The target was a DUF433 domain-containing protein from Halobacteriales: MVDIVRTEGVLGGKPCLDGRRISVLRVAELVLNTGRSPEDAADQLGISLAEVHAALAYYYEHPEEMHELRRERRDLEAELRETALSPPDPVGQ

The starting antibody Fv, with its heavy chain (HC) and light chain (LC) each numbered sequentially, was: VH: QVQLVQSGAEVKKPGASVKVSCKAFGYTFTDYLIHWVRQAPGQGLEWVGWINTYDSYTRYAQKFQGRVTMTRDTSISTAYMELSRLRSDDTAVYYCARSISNDNWGLDSWGQGTMVTVSS VL: DIQMTQSPSSVSASVGDRVTIACQASQYISFDLNWYQQRPGKAPQLLIYAADILQSGVPSRFSGSGSGTDFTLTINSLQPEDFATYYCQQGLTAPLTFGGGTKLEIK

The predicted pose of the binder on its target:
Amino acid sequence: MVDIVRTEGVLGGKPCLDGRRISVLRVAELVLNTGRSPEDAADQLGISLAEVHAALAYYYEHPEEMHELRRERRDLEAELRETALSPPDPVGQ
Amino acid sequence: QVQLVQSGAEVKKPGASVKVSCKAFGYTFTDYLIHWVRQAPGQGLEWVGWINTYDSYTRYAQKFQGRVTMTRDTSISTAYMELSRLRSDDTAVYYCARSISNDNWGLDSWGQGTMVTVSS
Amino acid sequence: DIQMTQSPSSVSASVGDRVTIACQASQYISFDLNWYQQRPGKAPQLLIYAADILQSGVPSRFSGSGSGTDFTLTINSLQPEDFATYYCQQGLTAPLTFGGGTKLEIK
């Protein structure tokens, strides 16, 4: 069964496909914003069609959360790089 | 400090195979995709494929499908790219690089490159 | 596949100049556009990701702009170390594709 989870330390706690480290927003971008079929998105990301549909269901069920996450997207990505499992370059920072 | 260290240069004959290694340091290896990108002498950059280091899922550029295999060994934080049935136009520097995340495929750390020369 | 068209293919400039490099995607790529600097004999280095976010350690004289299909890298007040080849790259879909490169040379 495909679950959408939020896990501390996984993509900043964003809603993700369980076990994939791929966010609902990433799936939604490919299918809804670029117009790829669910089958093509599954192939692009290396996930099942069921996982694509689970992510899309979550997206449509949580419009306020999705809008907020889109607004935060750039800030969160920068923060993840600074504080996540990857150390920043030390010199000049 | 994030670092990707690749195996040394290789000289191969047409028809042979090459396997390049890429060892990761300074971060949790299974949290990030590893991409392979090549650059022929004097040319631009060409993506070969990626491997999801967590589950071993791979995606290859169509021109390499059937000739490339990407693997990883999480116990030593190492990714591998094997290219078979080499021909002279496979001569290039092969880079491994990690993406920012599984969601963002900008390549924020690169290995030093491995020169693969294919000549008769 | 998404084709990335980069212009100009080369540019000559002096230290202190302002340079802009353009990159155009053949399809909508949202903000998933990255810029790299490559010095001769070295691996590429990420400068900018998500169209306009500077990678850690990159000097503020570098900036990026654009979204959708049209993107620009700007280098203000060129320094001697900035003479290199620059590549754009889309990171939205596989296969990842790069622009043809812009070689920035000292005048």
């Amino acid at each position: 069964m495909v679950d959408i989870v939020r896990t501390e330390g996984v993509l900043g706690g964003k809603p993700c496909l369980d076990g994939r480290r791929i966010s609902v927003l990433r799936v939604a971008e490919l299918v809804l914003n670029t117009g790829r079929s669910p089958e093509d998105a599954a192939d692009q990301l290396g996930i099942s069609l069921a996982e694509v549909h689970a992510a899309l269901a979550y997206y449509y069920e949580h419009p306020e959360e999705m809008h907020e996450l889109r607004r935060e997207r750039r800030d969160l990505e920068a923060e993840l790089r600074e504080t996540a499992l990857s150390p920043p370059d030390p010199v000049g920072q | 400090q994030v670092q990707l260290v690749q195996s040394g240069a290789e000289v191969k004959k047409p028809g042979a195979s090459v396997k390049v290694s890429c060892k990761a340091f300074g971060y949790t290896f299974t949290d990030y995709l590893i991409h392979w990108v090549r650059q022929a002498p004097g040319q631009g950059l060409e993506w070969v494929g990626w491997i999801n280091t967590y589950d071993s899922y791979t995606r290859y550029a169509q021109k390499f499908q059937g000739r490339v295999t990407m693997t990883r060994d999480t116990s030593i934080s190492t990714a591998y790219m094997e290219l078979s049935r080499l021909r002279s136009d496979d001569t290039a520097v092969y880079y491994c690089a990690r993406s920012i995340s599984n969601d963002n495929w900008g390549l924020d750390s690169w290995g030093q490159g491995t020169m693969v020369t294919v000549s008769s | 596949d998404i084709q990335m068209t980069q212009s100009p293919s080369s540019v000559s400039a002096s230290v202190g100049d302002r340079v802009t490099i353009a990159c155009q995607a053949s399809q909508y790529i949202s903000f998933d556009l990255n810029w790299y600097q490559q010095r001769p004999g070295k691996a590429p280095q990420l400068l900018i990701y998500a169209a306009d976010i500077l990678q850690s350690g990159v000097p503020s004289r570098f900036s990026g702009s654009g979204s959708g299909t049209d993107f620009t890298l700007t280098i203000n007040s060129l320094q001697p170390e900035d003479f290199a080849t620059y590549y754009c790259q889309q990171g939205l879909t596989a296969p990842l594709t790069f622009g043809g490169g812009t070689k920035l040379e000292i005048k």

All structures and binding effects described here were predicted by computation, and none was measured.

Round 1 combined LC S30N/S56M/L92K, and the predicted effect was strongly negative. LC Leu92 had rested against target Leu30 and Thr34 while its backbone hydrogen-bonded to target Arg26. LC Ser30 had only grazed target Glu29, and LC Ser56 had no stable partner. The variant could not be placed reliably on the target. A lysine may suit neither that greasy patch nor the nearby arginine, though its effect was not isolated.

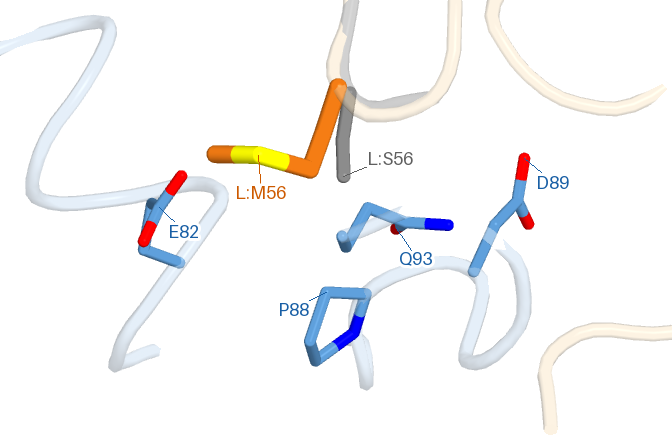
LC S56M overlaid on the parent pose near target Glu82, Pro88 and Asp89, with the old side chain gray, the new one orange and target residues blue. Dashes in these pictures mark polar contacts in a single prediction; some don't hold up in repeat predictions, and the text doesn't count them.

In round 2, HC I100V with LC T93E left predicted binding about the same, and the parent sequence was retained. LC Thr93 had hydrogen-bonded to target Arg36 and touched both it and Gln44. In a shifted pose, the glutamate formed a salt bridge with that arginine instead, perhaps an even trade. Neither side chain at HC 100 made a lasting contact.

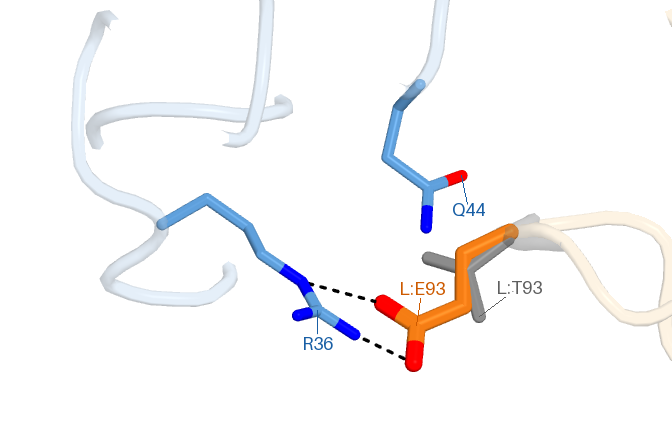
LC T93E beside target Arg36 and Gln44, with the parent overlaid on the new pose.

Round 3 tried the framework substitution LC Y49E, which was expected to hurt badly. The tyrosine had no consistent contact with the target, and the variant had no dependable pose, so the contacts did not explain the loss.

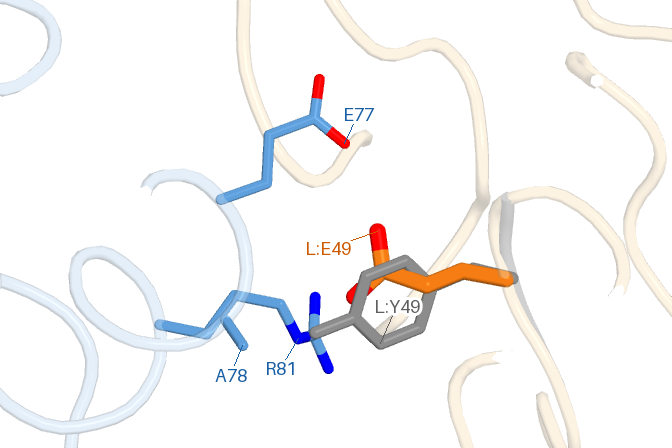
LC Y49E overlaid on the parent pose near target Glu77, Ala78 and Arg81.

The round 4 variant, HC D31W with LC Q55W/L92W, was expected to be a much weaker binder. HC Asp31 had formed a salt bridge with target Arg21, which tryptophan cannot do, and a large ring at LC 92 may have crowded target Leu30 and Thr34. LC Gln55 had no regular partner. Without a trustworthy pose, both explanations remained inferences.

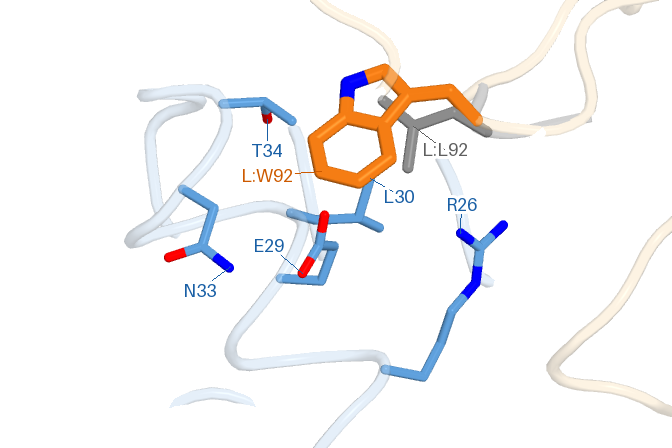
LC L92W overlaid on the parent pose among target Arg26, Glu29, Leu30 and Thr34.

HC N102L came alone in round 5, with a strongly negative predicted effect. This CDR-H3 asparagine had hydrogen-bonded to the backbone of target Arg20 and lain against Arg21. Leucine is similar in size but has no amide, so losing that bond plausibly explained why no convincing complex emerged.

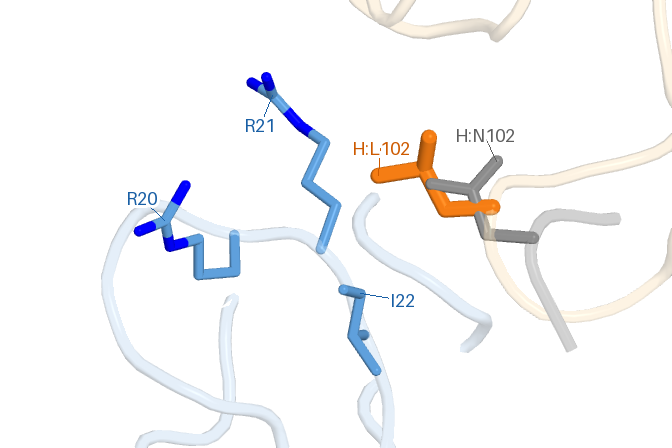
HC N102L next to target Arg20, Arg21 and Ile22.

Round 6 introduced HC N104V and LC I53T/L92Y, together expected to hurt severely. Of the replaced residues, only LC Leu92 had steadily engaged the target. The variant's pose was uncertain, but tyrosine may have fitted poorly where leucine met target Leu30 and Thr34. The other substitutions could also have disturbed their loops.

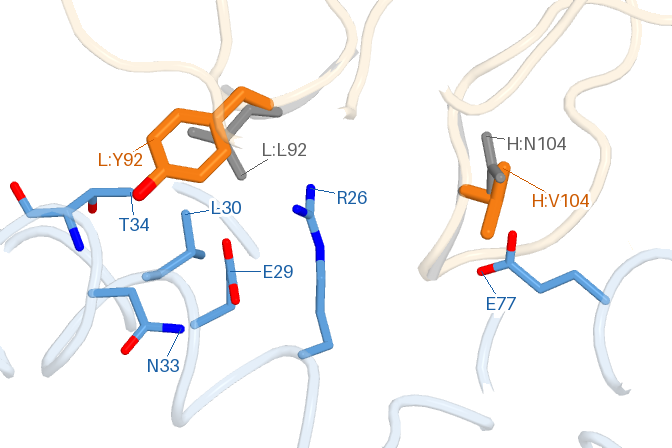
LC L92Y and HC N104V overlaid on the parent pose, with target Arg26, Leu30, Thr34 and Glu77.

For HC Y27F/I100E in round 7, the predicted effect was large and negative. Neither original residue had a persistent target contact, and the variant settled into no reliable position, leaving the cause unclear.

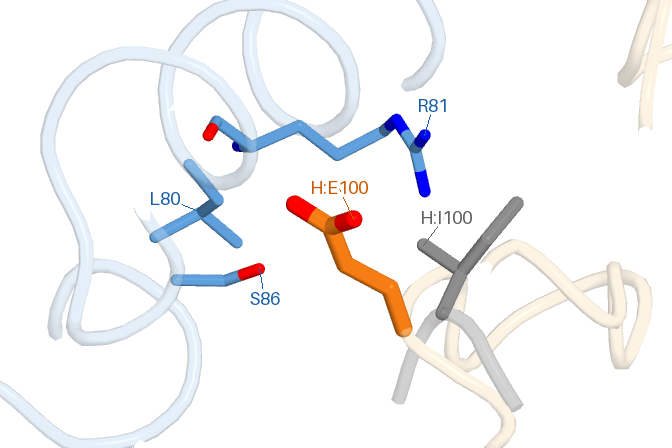
HC I100E overlaid on the parent pose near target Leu80, Arg81 and Ser86.

Round 8 paired HC S101F with LC F31L/A94H, and the result was expected to be a far weaker binder. HC Ser101 had brushed target Leu11, the backbone of LC Ala94 had hydrogen-bonded to target Gln44, and LC Phe31 had no firm contact. Putting rings in place of two small interface residues may have caused crowding, but there was no credible pose to check this against.

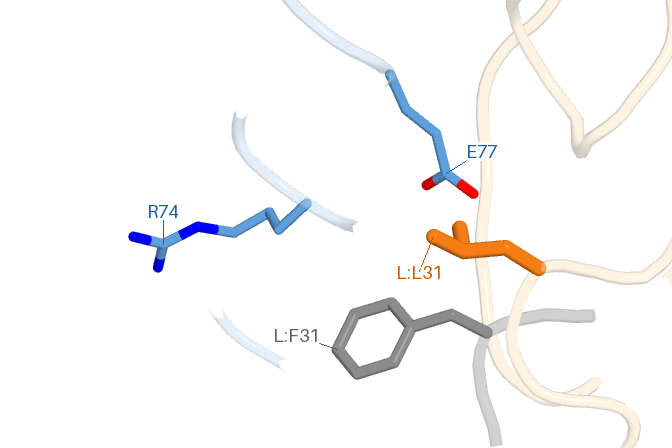
LC F31L near target Arg74 and Glu77.

Round 9 brought HC S101T and LC F31Y/T93I, which were expected to help. HC Thr101 sat against target Leu11, which serine had hardly reached. LC Tyr31 met target Arg73 and hydrogen-bonded to it, presumably through the added hydroxyl. LC Ile93 gave up threonine's hydrogen bond to target Arg36 but lay along Thr34 and Arg36, whose carbon atoms can accommodate a nonpolar neighbor. Elsewhere, HC Tyr57 gained a hydrogen bond to target Asp43. No single substitution could be credited, and all three entered the parent sequence.

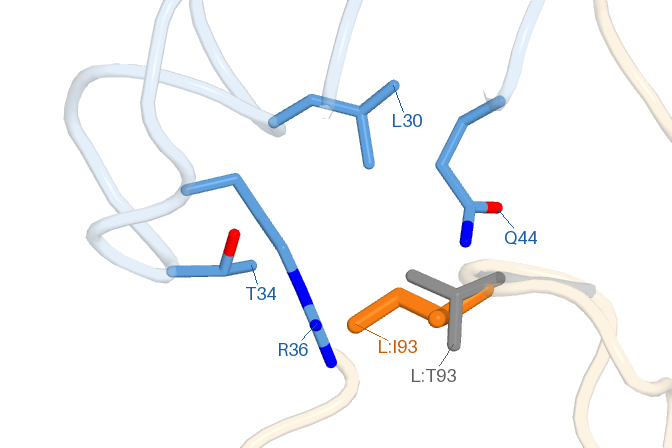
LC T93I among target Leu30, Thr34, Arg36 and Gln44.

With LC D32Y in round 10, the design was expected to be a stronger binder. The CDR-L1 aspartate had placed a negative charge close to target Glu29. Tyrosine instead nestled against target Arg26 and Glu29, probably replacing repulsion with useful packing. HC Thr101 also reached target Leu80, while HC Arg59 lost its hydrogen bond to the backbone of target Asp43. The substitution was carried forward.

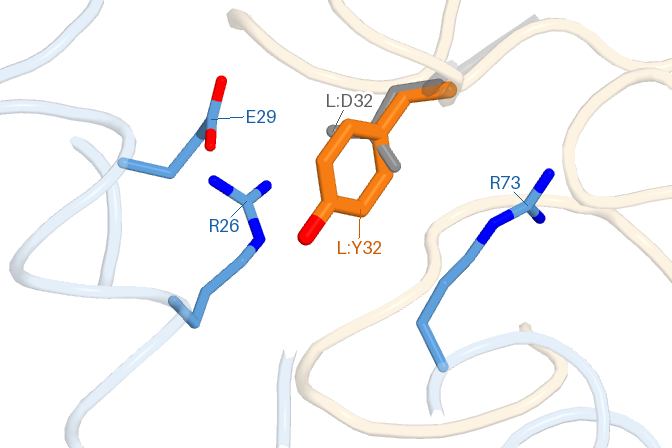
LC D32Y with target Arg26, Glu29 and Arg73.

Round 11 tested HC N102W, and the predicted effect was negative. Tryptophan leaned on target Arg21 and Ile22 but lacked asparagine's hydrogen bond to the Arg20 backbone. HC Arg59 regained its bond to the backbone of target Asp43, evidently without making up the difference. Together with the leucine result, this suggested that a well-placed polar group mattered more at HC 102 than hydrophobic surface.

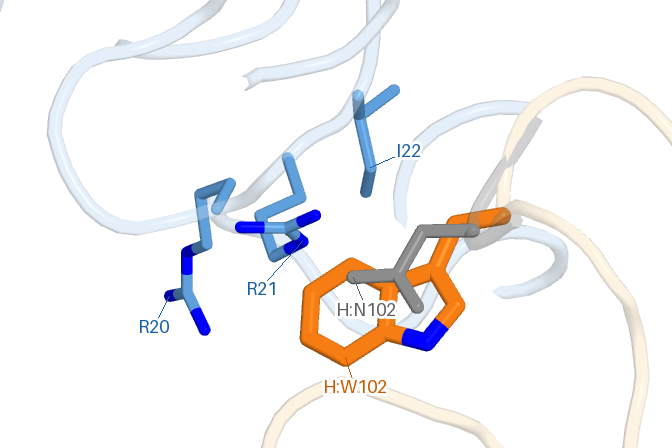
HC N102W beside target Arg20, Arg21 and Ile22.

In round 12, HC D103N with LC D52Y was expected to hurt greatly. HC Asn103 preserved the hydrogen bonds to target Ser23 and Arg26 but lost the salt bridge to Lys14. LC Asp52 had paired with target Arg73 and Arg74, whereas tyrosine only skimmed Arg73. The pose moved and HC contacts with target Leu80 and Arg81 disappeared, although LC Tyr32 gained a hydrogen bond to target Glu29. Removing acids that faced basic residues was a likely cause, but their shares could not be separated.

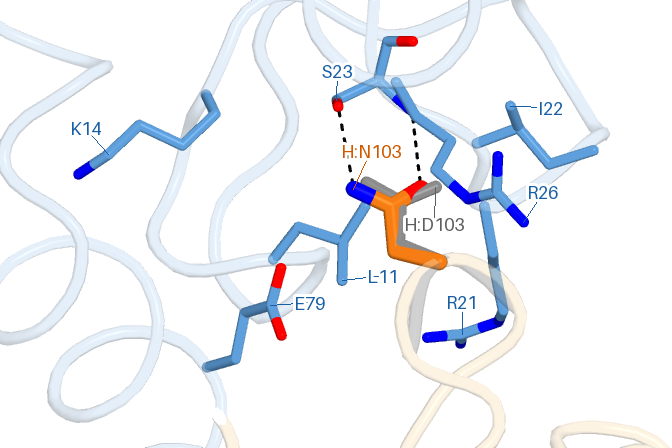
HC D103N surrounded by target Leu11, Lys14, Ser23 and Arg26.

HC S99R/W105F, in round 13, gave a design expected to be a weaker binder. HC Phe105 still touched target Leu45, as tryptophan had, and HC 99 had no stable partner before or after. However, the binder shifted, gaining HC contacts with target Arg81, Leu85 and Pro87. It lost those of HC Trp50 with target Leu45 and HC Tyr57 with target Gly46, plus the salt bridge from HC Asp55 to target Arg20. Either substitution might have prompted this exchange.

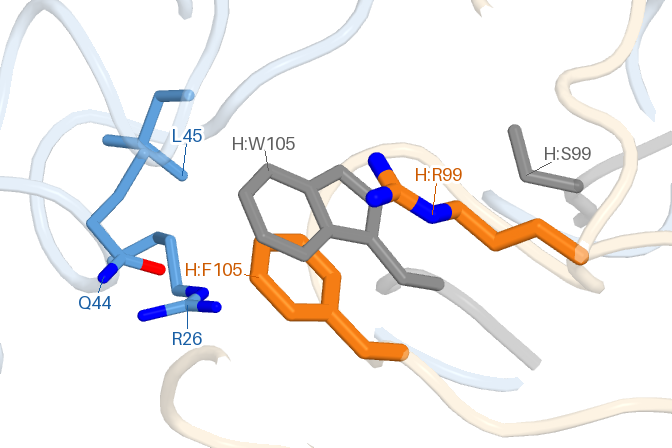
HC S99R/W105F with target Arg26, Gln44 and Leu45.

Round 14 made the substitution LC Y49Q, whose predicted effect was roughly neutral. By now the tyrosine lay against target Glu77 and Arg81. Glutamine hydrogen-bonded to the Glu77 backbone instead, while HC Ile100 and HC Asp108 lost hold of target Arg81. The gain and losses seemed to cancel, and the parent sequence kept tyrosine.

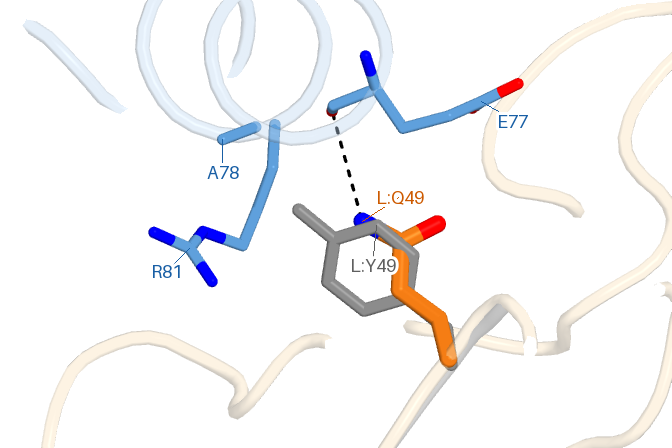
LC Y49Q near target Glu77, Ala78 and Arg81.

Round 15 joined HC I100L to LC S56W, and the predicted effect was positive. HC Ile100 had pressed against target Arg81, whereas leucine just reached Ala84. LC Trp56 grazed target Arg81, where serine had made no regular contact. Such faint touches explained little, so the benefit may have been indirect. LC Ile53 gained packing against target Ala78, and the LC Leu54 backbone bonded to target Arg81, which let go of HC Asp108 and LC Gln55. Both substitutions joined the parent sequence.

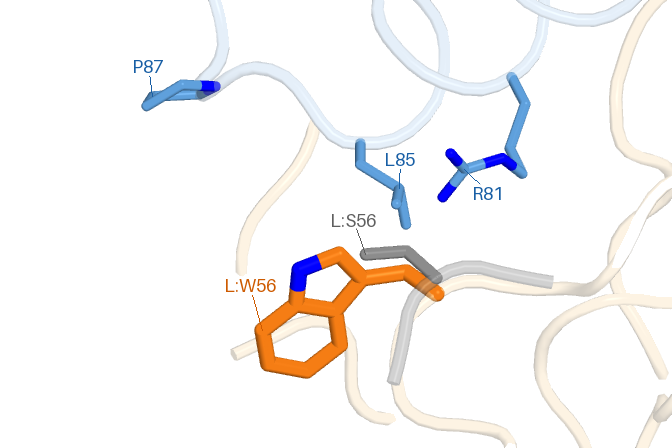
LC S56W near target Arg81, Leu85 and Pro87.

In round 16, HC T101H/W105F was expected to hurt substantially. HC His101 lost threonine's packing against target Leu11 and Leu80. HC Phe105 only brushed target Arg26 and Gln44, where tryptophan had rested on Leu45. HC Asn102 also lost its bond to the target Arg20 backbone, and HC Asp103 its contact with target Leu11. Although LC Trp56 reached target Ser86, the pattern suggested that much of CDR-H3 had loosened.

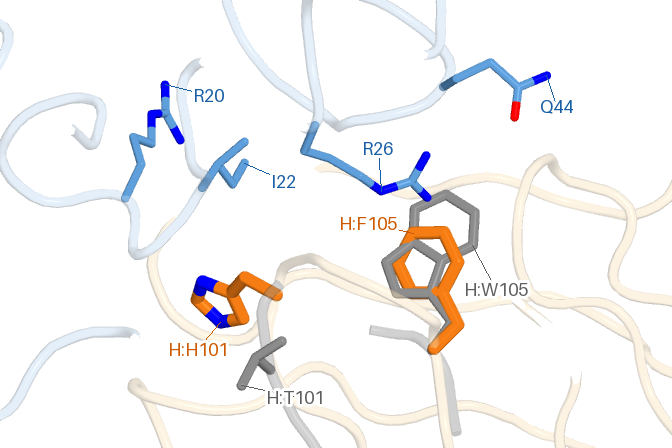
HC T101H/W105F near target Arg20, Ile22, Arg26 and Gln44, with the parent overlaid on the new pose.

Round 17 combined LC D52S/I53T/I93F, and the variant was expected to be a much weaker binder. LC Ser52 lost the salt bridges to target Arg73 and Arg74. LC Thr53 scarcely met target Glu77, whereas isoleucine had covered Arg74, Glu77 and Ala78. LC Phe93 kept isoleucine's partners and added target Leu30, but in the shifted pose LC Tyr28 lost target Glu29 and Asn33, and LC Tyr31 its bond to target Glu77. The CDR-L2 losses seemed the likelier cause, though they were not tested alone.

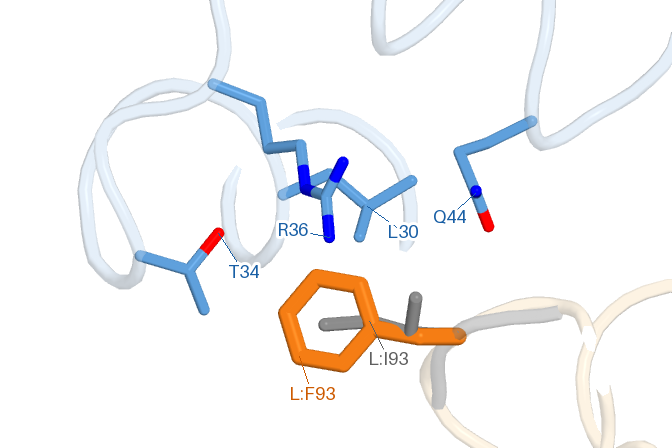
LC I93F among target Leu30, Thr34, Arg36 and Gln44, with the parent overlaid on the new pose.

The best design was the one from round 15, carrying HC I100L/S101T and LC F31Y/D32Y/S56W/T93I. It had a confidently modelled interface and was expected to be a far stronger binder than the starting antibody. Its sequence was: VH: QVQLVQSGAEVKKPGASVKVSCKAFGYTFTDYLIHWVRQAPGQGLEWVGWINTYDSYTRYAQKFQGRVTMTRDTSISTAYMELSRLRSDDTAVYYCARSLTNDNWGLDSWGQGTMVTVSS VL: DIQMTQSPSSVSASVGDRVTIACQASQYISYYLNWYQQRPGKAPQLLIYAADILQWGVPSRFSGSGSGTDFTLTINSLQPEDFATYYCQQGLIAPLTFGGGTKLEIK

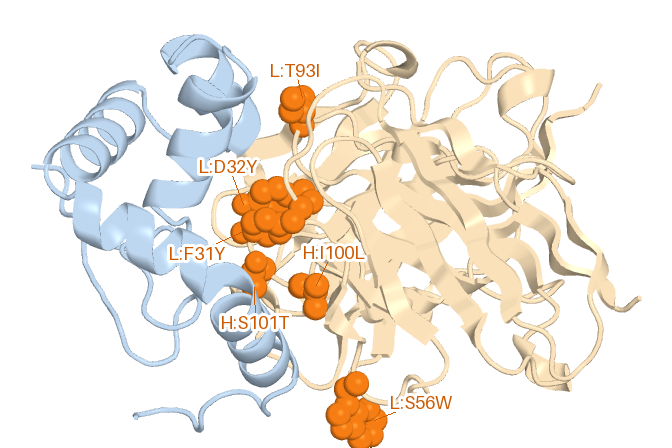
The final complex, with the target pale blue, the binder pale orange and side chains that differ from the start as orange spheres.

Against this target, the predictions favored a closely fitted CDR-H3: a compact threonine at HC 101 against target Leu11 and Leu80, asparagine at HC 102 for the target Arg20 backbone, and aspartate at HC 103 beside target Ser23 and Arg26. Tryptophans at HC 50 and 105 covered target Leu45. Complementary charges surrounded them, with HC Asp31 and Asp55 facing target Arg21 and Arg20, and HC Arg59 facing target Asp43.

On the light chain, the predictions favored tyrosines at LC 31 and 32, the first against target Arg73 and Glu77 and the second against target Arg26 and Glu29. They also favored an acid at LC 52 for target Arg73 and Arg74, isoleucine beside it at LC 53, and aliphatic side chains at LC 92 and 93 along target Leu30, Thr34 and Arg36.

The clearest things to avoid, each isolated by a single substitution, were aspartate at LC 32, glutamate at LC 49 and hydrophobic replacements for HC Asn102. Rings at HC 101, phenylalanine at HC 105, and lysine or aromatics at LC 92 also appeared in designs predicted to be weaker, but only alongside other substitutions.